The target is bifunctional 4-hydroxy-2-oxoglutarate aldolase/2-dehydro-3-deoxy-phosphogluconate aldolase.

Target sequence: MMQENVSSVLMGKILSSSPFLASVTLKTADAWQEVGEFAMRAGLSSIEVLLRTSHAERGVYQLKEHYPSLTIGLGTVLTLDGFQKALDCGADFAVSPGSLPSLLEIAASSSIAYIPGVMTPSEIMQAYALGFKNAKLFPAGYLGISFIKSLEGPYPDMKYCASGSVGEENWSEFAQCKSVTCISGTWIIPSETLDDLSAKLYIERLEQKHFQFAKYKIFI

Starting minibinder sequence: MFEEIMEEFDELEEMAEEIKKLMRSSSPEARKEAKRLMLELVRKFVKVFKEIMKYWDEFSEEEREELKDKMEELFDDYEEFEREMRRRR

This is the structural model for those sequences.
């Protein structure tokens, strides 16, 4: 059993209180406002802002300044420069869609929470050797439940955030896996502005999903 | 933190008892209020569950077992509420 590094310990705490981790793309300079308001209204704990537009870094800063109870991360960290952006903008955590050895090493010695993306046992083994016990399994919906259960034998203390092709139709199947502690997706916060009634109904469905998630996990 | 969470369960149990009382009535008003309280119960439970999971590793084994028992009781109650709502269509 490898000793868990500080970054992974921090990430584990974030993920354990975020059964649904919303990934968002900020398409305008002010898009963080609507995202933050929805997250607060829905009772979400964490948001992953994707490095997909020039508004991401400032959006992380603004979300943290205006919604200090939210945990705000930077996603789509593909390079060492991207990791530095997460540090510079004050992100609480960084997320990669894959595993770059140089990122794993830098993150393992960092005080920022980090979750590497993995798809294969070899990628998991590499992260595990550096003390990461949380990984983003990507694309989980394509890999399937049987794949995740196969990992539980050789990696009994690994925990996964299931991401990629995991949505309204199948999230519950992944939540029933013992090693899945988080569901991530772009659908958690709606991409379109909703009127008050539609937003209320969307939030109620999210609350029901959280309730059902808790029901699956009582046998931990 | 454990004591604070147990106090939150006292409140959840009070809500569950009120829902049970409303479920005994056949009035449309009682049914509507029961449904409203079921939503509020879910909302409050989700907040409590996140706190439980945030501090899970800090609880003793005995505390974890007590929390699991409390959650199971609430889930059993809620399942019965759902069954009652279907029967009273």
């Amino acid at each position: 059993m490898m000793q868990e590094n500080v970054s992974s310990v921090l990430m584990g705490k974030i993920l354990s209180s975020s059964p649904f981790l919303a990934s968002v793309t900020l398409k305008t300079a002010d898009a963080w406002q609507e995202v933050g308001e929805f997250a607060m209204r829905a009772g979400l704990s964490s948001i992953e802002v994707l490095l997909r537009t020039s508004h991401a870094e400032r959006g992380v800063y603004q979300l943290k300044e205006h919604y200090p109870s939210l945990t705000i991360g930077l996603g789509t960290v593909l390079t060492l420069d991207g990791f530095q952006k997460a540090l510079d903008c004050g992100a609480d955590f960084a997320v990669s869609p894959g595993s770059l050895p140089s990122l794993l090493e830098i993150a393992a010695s960092s005080s920022i929470a980090y979750i590497p993306g993995v798809m294969t046992p070899s990628e998991i083994m590499q992260a595990y050797a550096l003390g990461f016990k949380n990984a983003k399994l990507f694309p989980a919906g394509y890999l399937g439940i049987s794949f995740i259960k196969s990992l539980e034998g050789p990696y009994p203390d690994m925990k996964y955030c299931a991401s990629g092709s995991v949505g309204e139709e199948n999230w519950s199947e992944f939540a029933q896996c013992k090693s899945v502690t988080c569901i991530s997706g772009t659908w958690i916060i709606p991409s379109e502005t909703l009127d008050d009634l539609s937003a209320k109904l969307y939030i109620e469905r999210l609350e029901q999903k959280h309730f059902q998630f808790a029901k699956y996990k009582i046998f931990i | 933190m454990f004591e604070e969470i147990m106090e939150e369960f006292d409140e959840l149990e009070e809500m569950a008892e009120e829902i049970k009382k409303l479920m005994r009535s056949s009035s449309p008003e009682a049914r509507k209020e029961a449904k409203r309280l079921m939503l509020e119960l879910v909302r409050k439970f989700v907040k409590v569950f996140k706190e439980i999971m945030k501090y899970w590793d800090e609880f003793s084994e005995e505390e974890r077992e007590e929390l699991k028992d409390k959650m199971e009781e609430l889930f059993d109650d809620y399942e019965e509420f759902e069954r009652e709502m279907r029967r009273r269509r």

All structures and binding outcomes described here are computed predictions, not measurements.

## Variant 1: Phe45 to Leu

Phe45, in the binder's second helix, rests against the target's Phe211 and Ala214. If the binder is given Leu here, it is predicted to bind worse than the starting design, our first baseline.

Leu45 only grazes Phe211 and no longer reaches Ala214. Neighboring binder residues gain and lose contacts too, but the simplest reading is that Leu is too small to fill the ring's place. Phe45 stays.

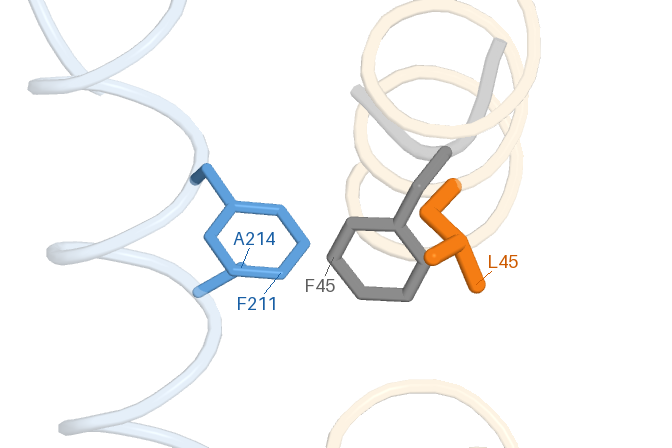
Phe45 to Leu beside Phe211 and Ala214, with the old side chain gray, the new one orange and target residues blue. These views use one predicted model apiece and draw its polar contacts as dashes; the description keeps to bonds found in a majority of the models.

## Variant 2: Glu72 to Phe

Glu72, in the binder's third helix, just brushes the target's Ile218 and Phe219. The predicted effect of changing it to Phe is that binding gets weaker.

Phe72 does settle against both hydrophobic residues, so the contacts do not explain the loss. Added contact alone need not improve a design, and Glu72 is kept.

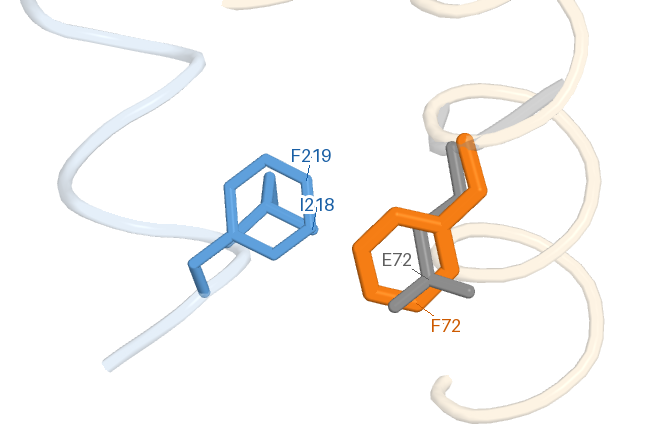
Glu72 to Phe, with target residues Ile218 and Phe219.

## Variant 3: Phe49 to Met

In the binder's second helix, Phe49 lies against the target's Ala214. With Met in its place, predicted affinity is severely compromised.

Met49 touches Ala214 and also Ile218. Elsewhere, binder Lys50 gains a hydrogen bond to target Ser45, while binder Phe45 loses Ala214. A flexible chain may support this patch less well than a rigid ring. The baseline stands.

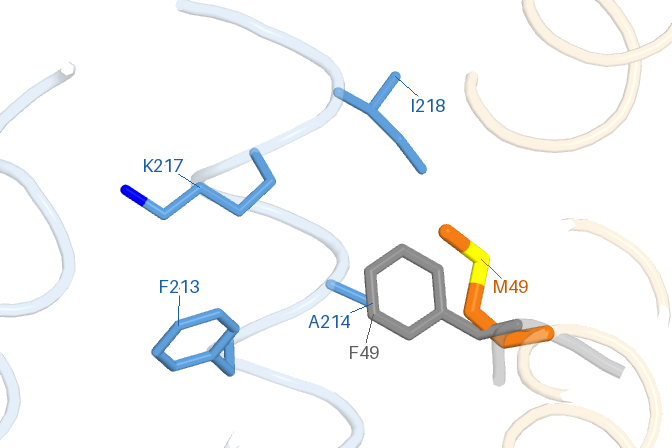
Phe49 to Met, with target residues Phe213, Ala214, Lys217 and Ile218.

## Variant 4: Met53 to Glu

Met53, further along the binder's second helix, makes only glancing contact with the target's Ser16. As modelled, changing it to Glu is a loss for binding.

Glu53 touches Ser16 just as lightly, and binder Lys50 gains a hydrogen bond to target Ser45. These contacts offer no clear cause for the loss. Met53 remains.

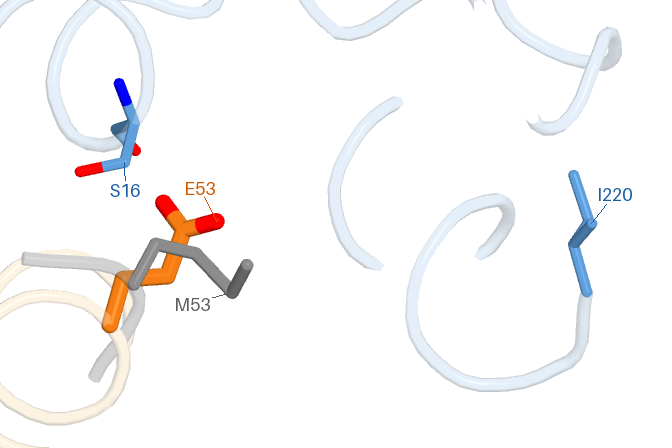
Met53 to Glu, with target residues Ser16 and Ile220.

## Variant 5: Phe75 to Met

Phe75, on the binder's third helix, nestles among the target's Phe211, Ala214, Lys215 and Ile218. Introduced here, Met gives a lower predicted affinity.

Met75 reaches the same residues, with some contacts shifting elsewhere. Since its partners are unchanged, shape may be what matters: a flat ring probably fits this helical surface better. The change is dropped.

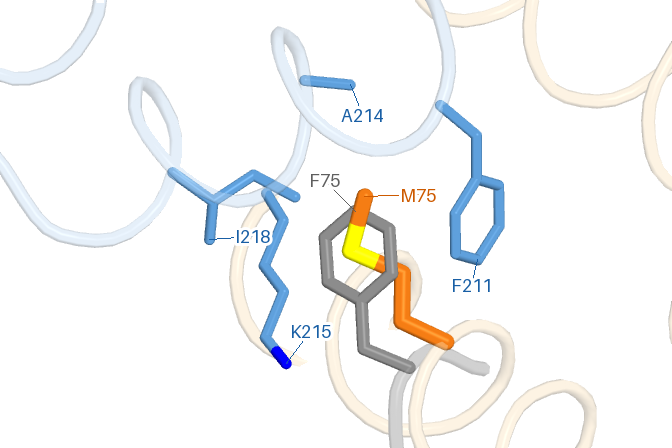
Phe75 to Met, with target residues Phe211, Ala214, Lys215 and Ile218.

## Variant 6: Tyr78 to Trp

Tyr78, in the binder's third helix, hydrogen-bonds to the target's Gln208 and leans on Phe211. One would expect the Trp variant to bind more weakly than the baseline.

Trp78 keeps the Phe211 contact but loses the hydrogen bond, which suggests that a larger ring cannot make up for the Tyr hydroxyl. Tyr78 is retained.

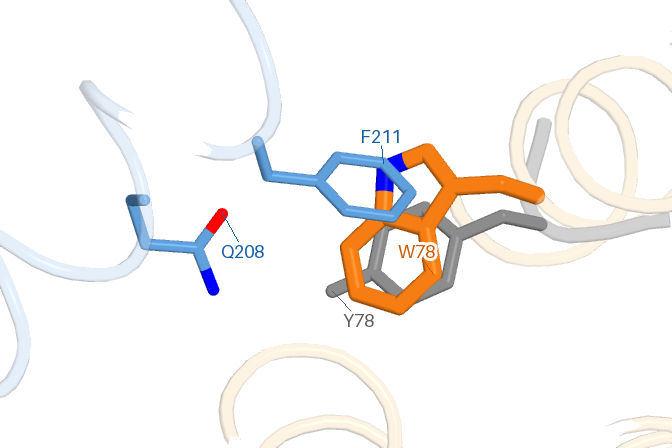
Tyr78 to Trp, with target residues Gln208 and Phe211.

## Variant 7: Phe49 to Trp

The baseline still has Phe49 against the target's Ala214. Given Trp at this position, the binder is predicted to bind the target better.

Trp49 holds on to Ala214 and extends to the target's Phe213 and to Pro19, in a loop. Together with the Met result, this suggests that the site favors a broad aromatic surface. The Trp49 design becomes the baseline.

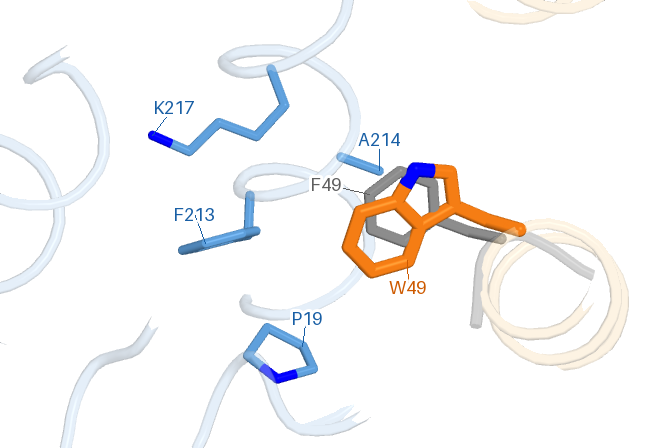
Phe49 to Trp, with target residues Pro19, Phe213, Ala214 and Lys217.

## Variant 8: Glu7 to Arg

Glu7 sits in the binder's first helix and has no lasting contact with the target. Changing it to Arg makes predicted binding neither stronger nor weaker.

Arg7 finds no partner on the target either, so the charge reversal is presumably too remote to matter. The baseline keeps Glu7.

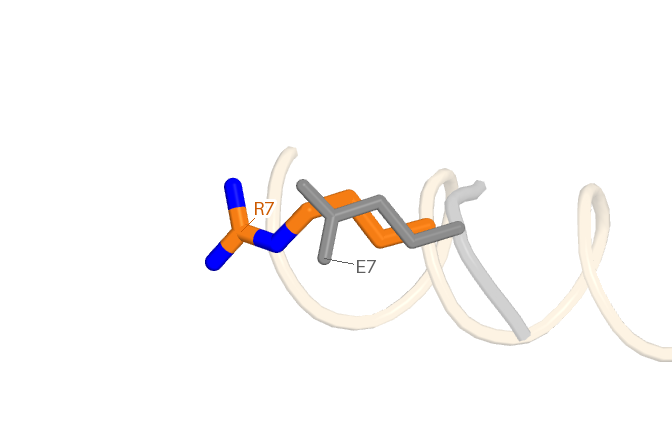
Glu7 to Arg, with no target residue near enough to be drawn.

## Variant 9: Phe75 to His

In the current baseline, binder Phe75 contacts the target's Phe211, Ala214, Lys215, Ile218 and Phe219. For the change to His, predicted affinity is essentially unaltered.

His75 gives up Phe219, keeps the others and adds a hydrogen bond to the Phe211 backbone. That His is tolerated where Met was not points to a preference for a flat ring, though the new bond may also compensate. Phe75 stays.

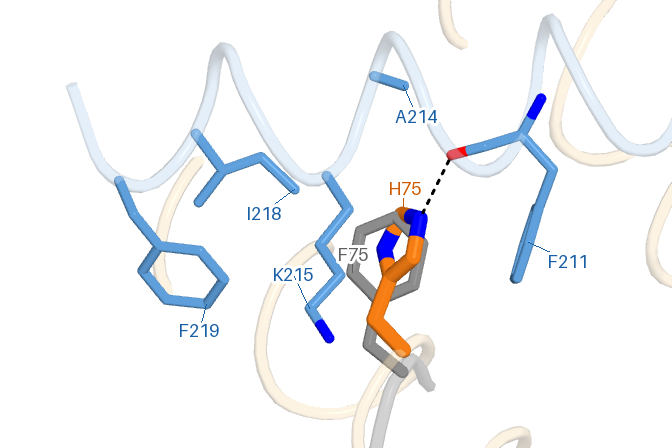
Phe75 to His, with target residues Phe211, Ala214, Lys215, Ile218 and Phe219.

## Variant 10: Glu72 to Pro

Binder Glu72 now rests against the target's Phe219. By prediction, changing it to Pro is a large loss for binding.

Pro72 still touches Phe219, but binder Phe75 loses that contact, while binder Lys50 picks up target Pro19. Proline lacks the backbone NH needed for helical hydrogen bonding, so it plausibly disturbs the binder's third helix. The change is not kept.

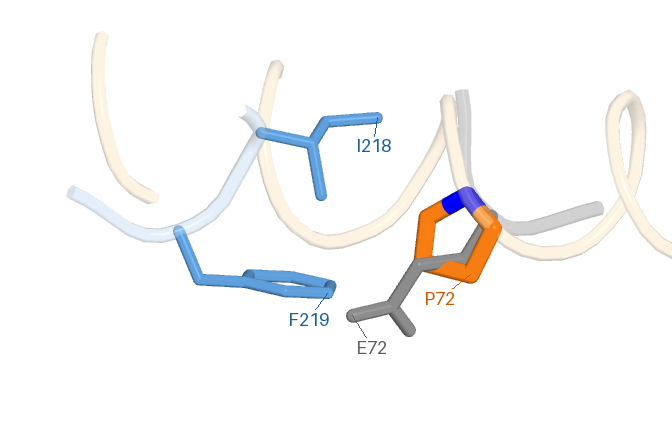
Glu72 to Pro, with target residues Ile218 and Phe219.

## Variant 11: Arg43 to Tyr

Arg43, in the binder's second helix, lies along the target's Glu207 and forms a salt bridge with it. Putting Tyr here compromises the computed affinity.

Tyr43 still contacts Glu207 but cannot pair with its charge. Placing a bulky, neutral ring beside this acidic residue is probably the cost. Arg43 remains.

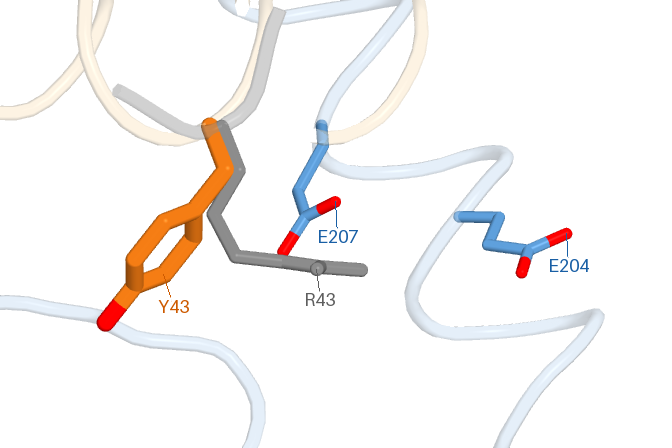
Arg43 to Tyr, with target residues Glu204 and Glu207.

## Variant 12: Arg43 to Lys

The same Arg43, salt-bridged to the target's Glu207, now changes to Lys. One would expect this variant to bind about as tightly as the baseline.

Lys43 touches Glu207 without forming the bridge, and binder Phe75 loses target Phe219. The bridge itself thus seems dispensable; a flexible, positive side chain, which Tyr is not, may suffice. The baseline keeps Arg43.

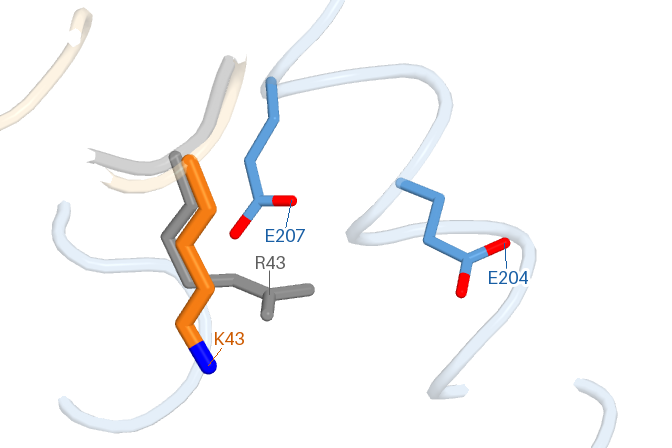
Arg43 to Lys, with target residues Glu204 and Glu207.

## Variant 13: Leu39 to Phe

Leu39, in the binder's second helix, sits against the target's Glu204. If the binder is given Phe here, it is expected to bind much as before.

Phe39 meets the same residue and nothing new, so the larger hydrophobic group seems to have little to gain beside this charged partner. Leu39 is retained.

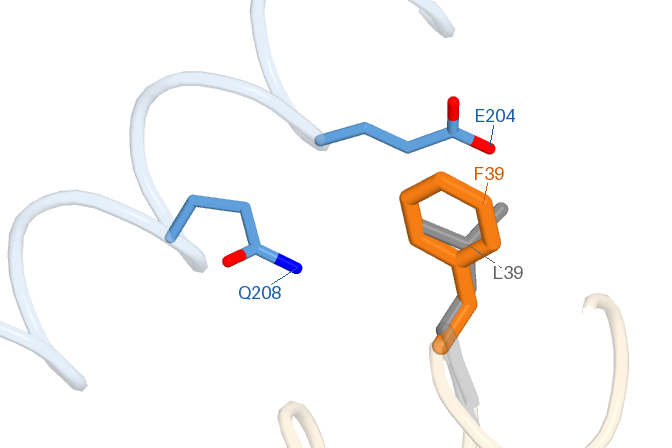
Leu39 to Phe, with target residues Glu204 and Gln208.

## Variant 14: Glu79 to Arg

Glu79, on the binder's third helix, forms a salt bridge with the target's Lys215. The computed effect of changing it to Arg is that binding stays about the same.

Arg79 replaces the bridge with a positive charge close to Lys215, which would ordinarily be unfavorable. The contacts do not explain the tolerance, though water may screen the charges. Glu79 stays.

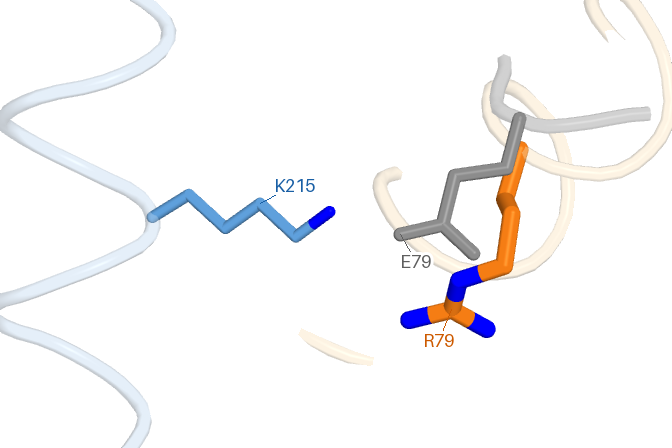
Glu79 to Arg, with target residue Lys215.

## Variant 15: Val46 to Asn

Val46, in the binder's second helix, presses against the target's His210 and Phe211. As modelled, changing it to Asn is a gain for binding.

Asn46 stays against His210 and hydrogen-bonds to it and to the target backbone at Glu207 and Phe211. Binder Trp49 also gains contact with His210. The amide probably satisfies polar groups that Val could only cover. This change is carried forward.

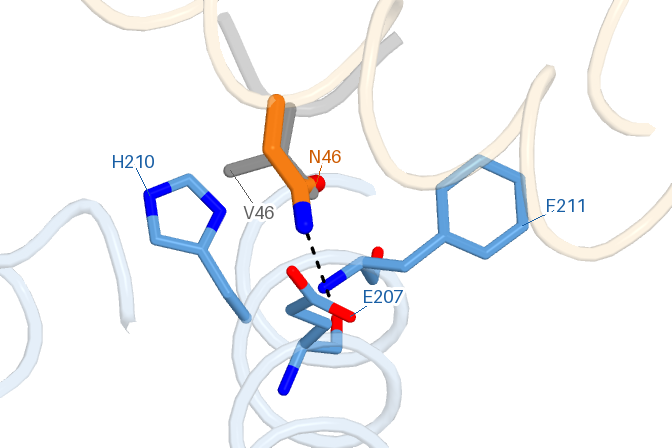
Val46 to Asn, with target residues Glu207, His210 and Phe211.

## What the predictions favor

The best design combines Phe49 to Trp with Val46 to Asn. It is predicted to bind far better than the starting design, and its interface is modelled with confidence.

Final sequence: MFEEIMEEFDELEEMAEEIKKLMRSSSPEARKEAKRLMLELVRKFNKVWKEIMKYWDEFSEEEREELKDKMEELFDDYEEFEREMRRRR

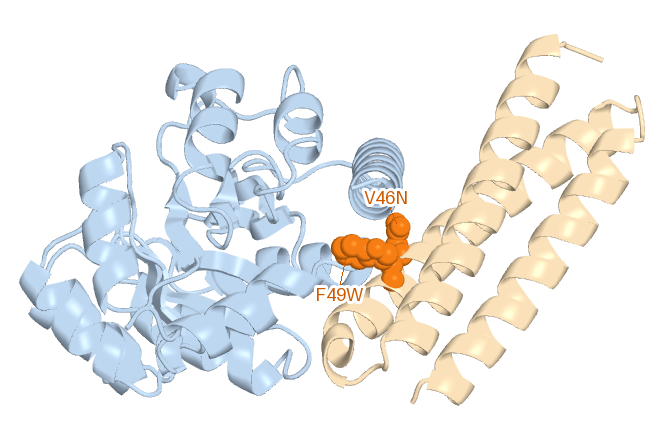
The final complex, with the target pale blue, the binder pale orange, and the changed side chains Asn46 and Trp49 as orange spheres.

The predictions favor a binder whose second and third helices cover the target's helical stretch from Glu204 to Phe219. Rings on the binder carry much of this interface: Phe45 against Phe211 and Ala214, Trp49 reaching Pro19 and Phe213, and Phe or His at position 75 between Phe211 and Ile218. Well-placed hydrogen bonds appear to complement them, from binder Asn46 to the target's His210 and nearby backbone, and from binder Tyr78 to target Gln208.

Binder position 43 does best with Arg or Lys among the residues tried, whereas position 39 accepts Leu or Phe, and positions 7 and 79 tolerate charge reversal. The predictions disfavor replacing the rings at 45, 49 or 75 with nonaromatic chains, and they count against Tyr at 43, Glu at 53, Trp at 78, and Phe or especially helix-breaking Pro at 72.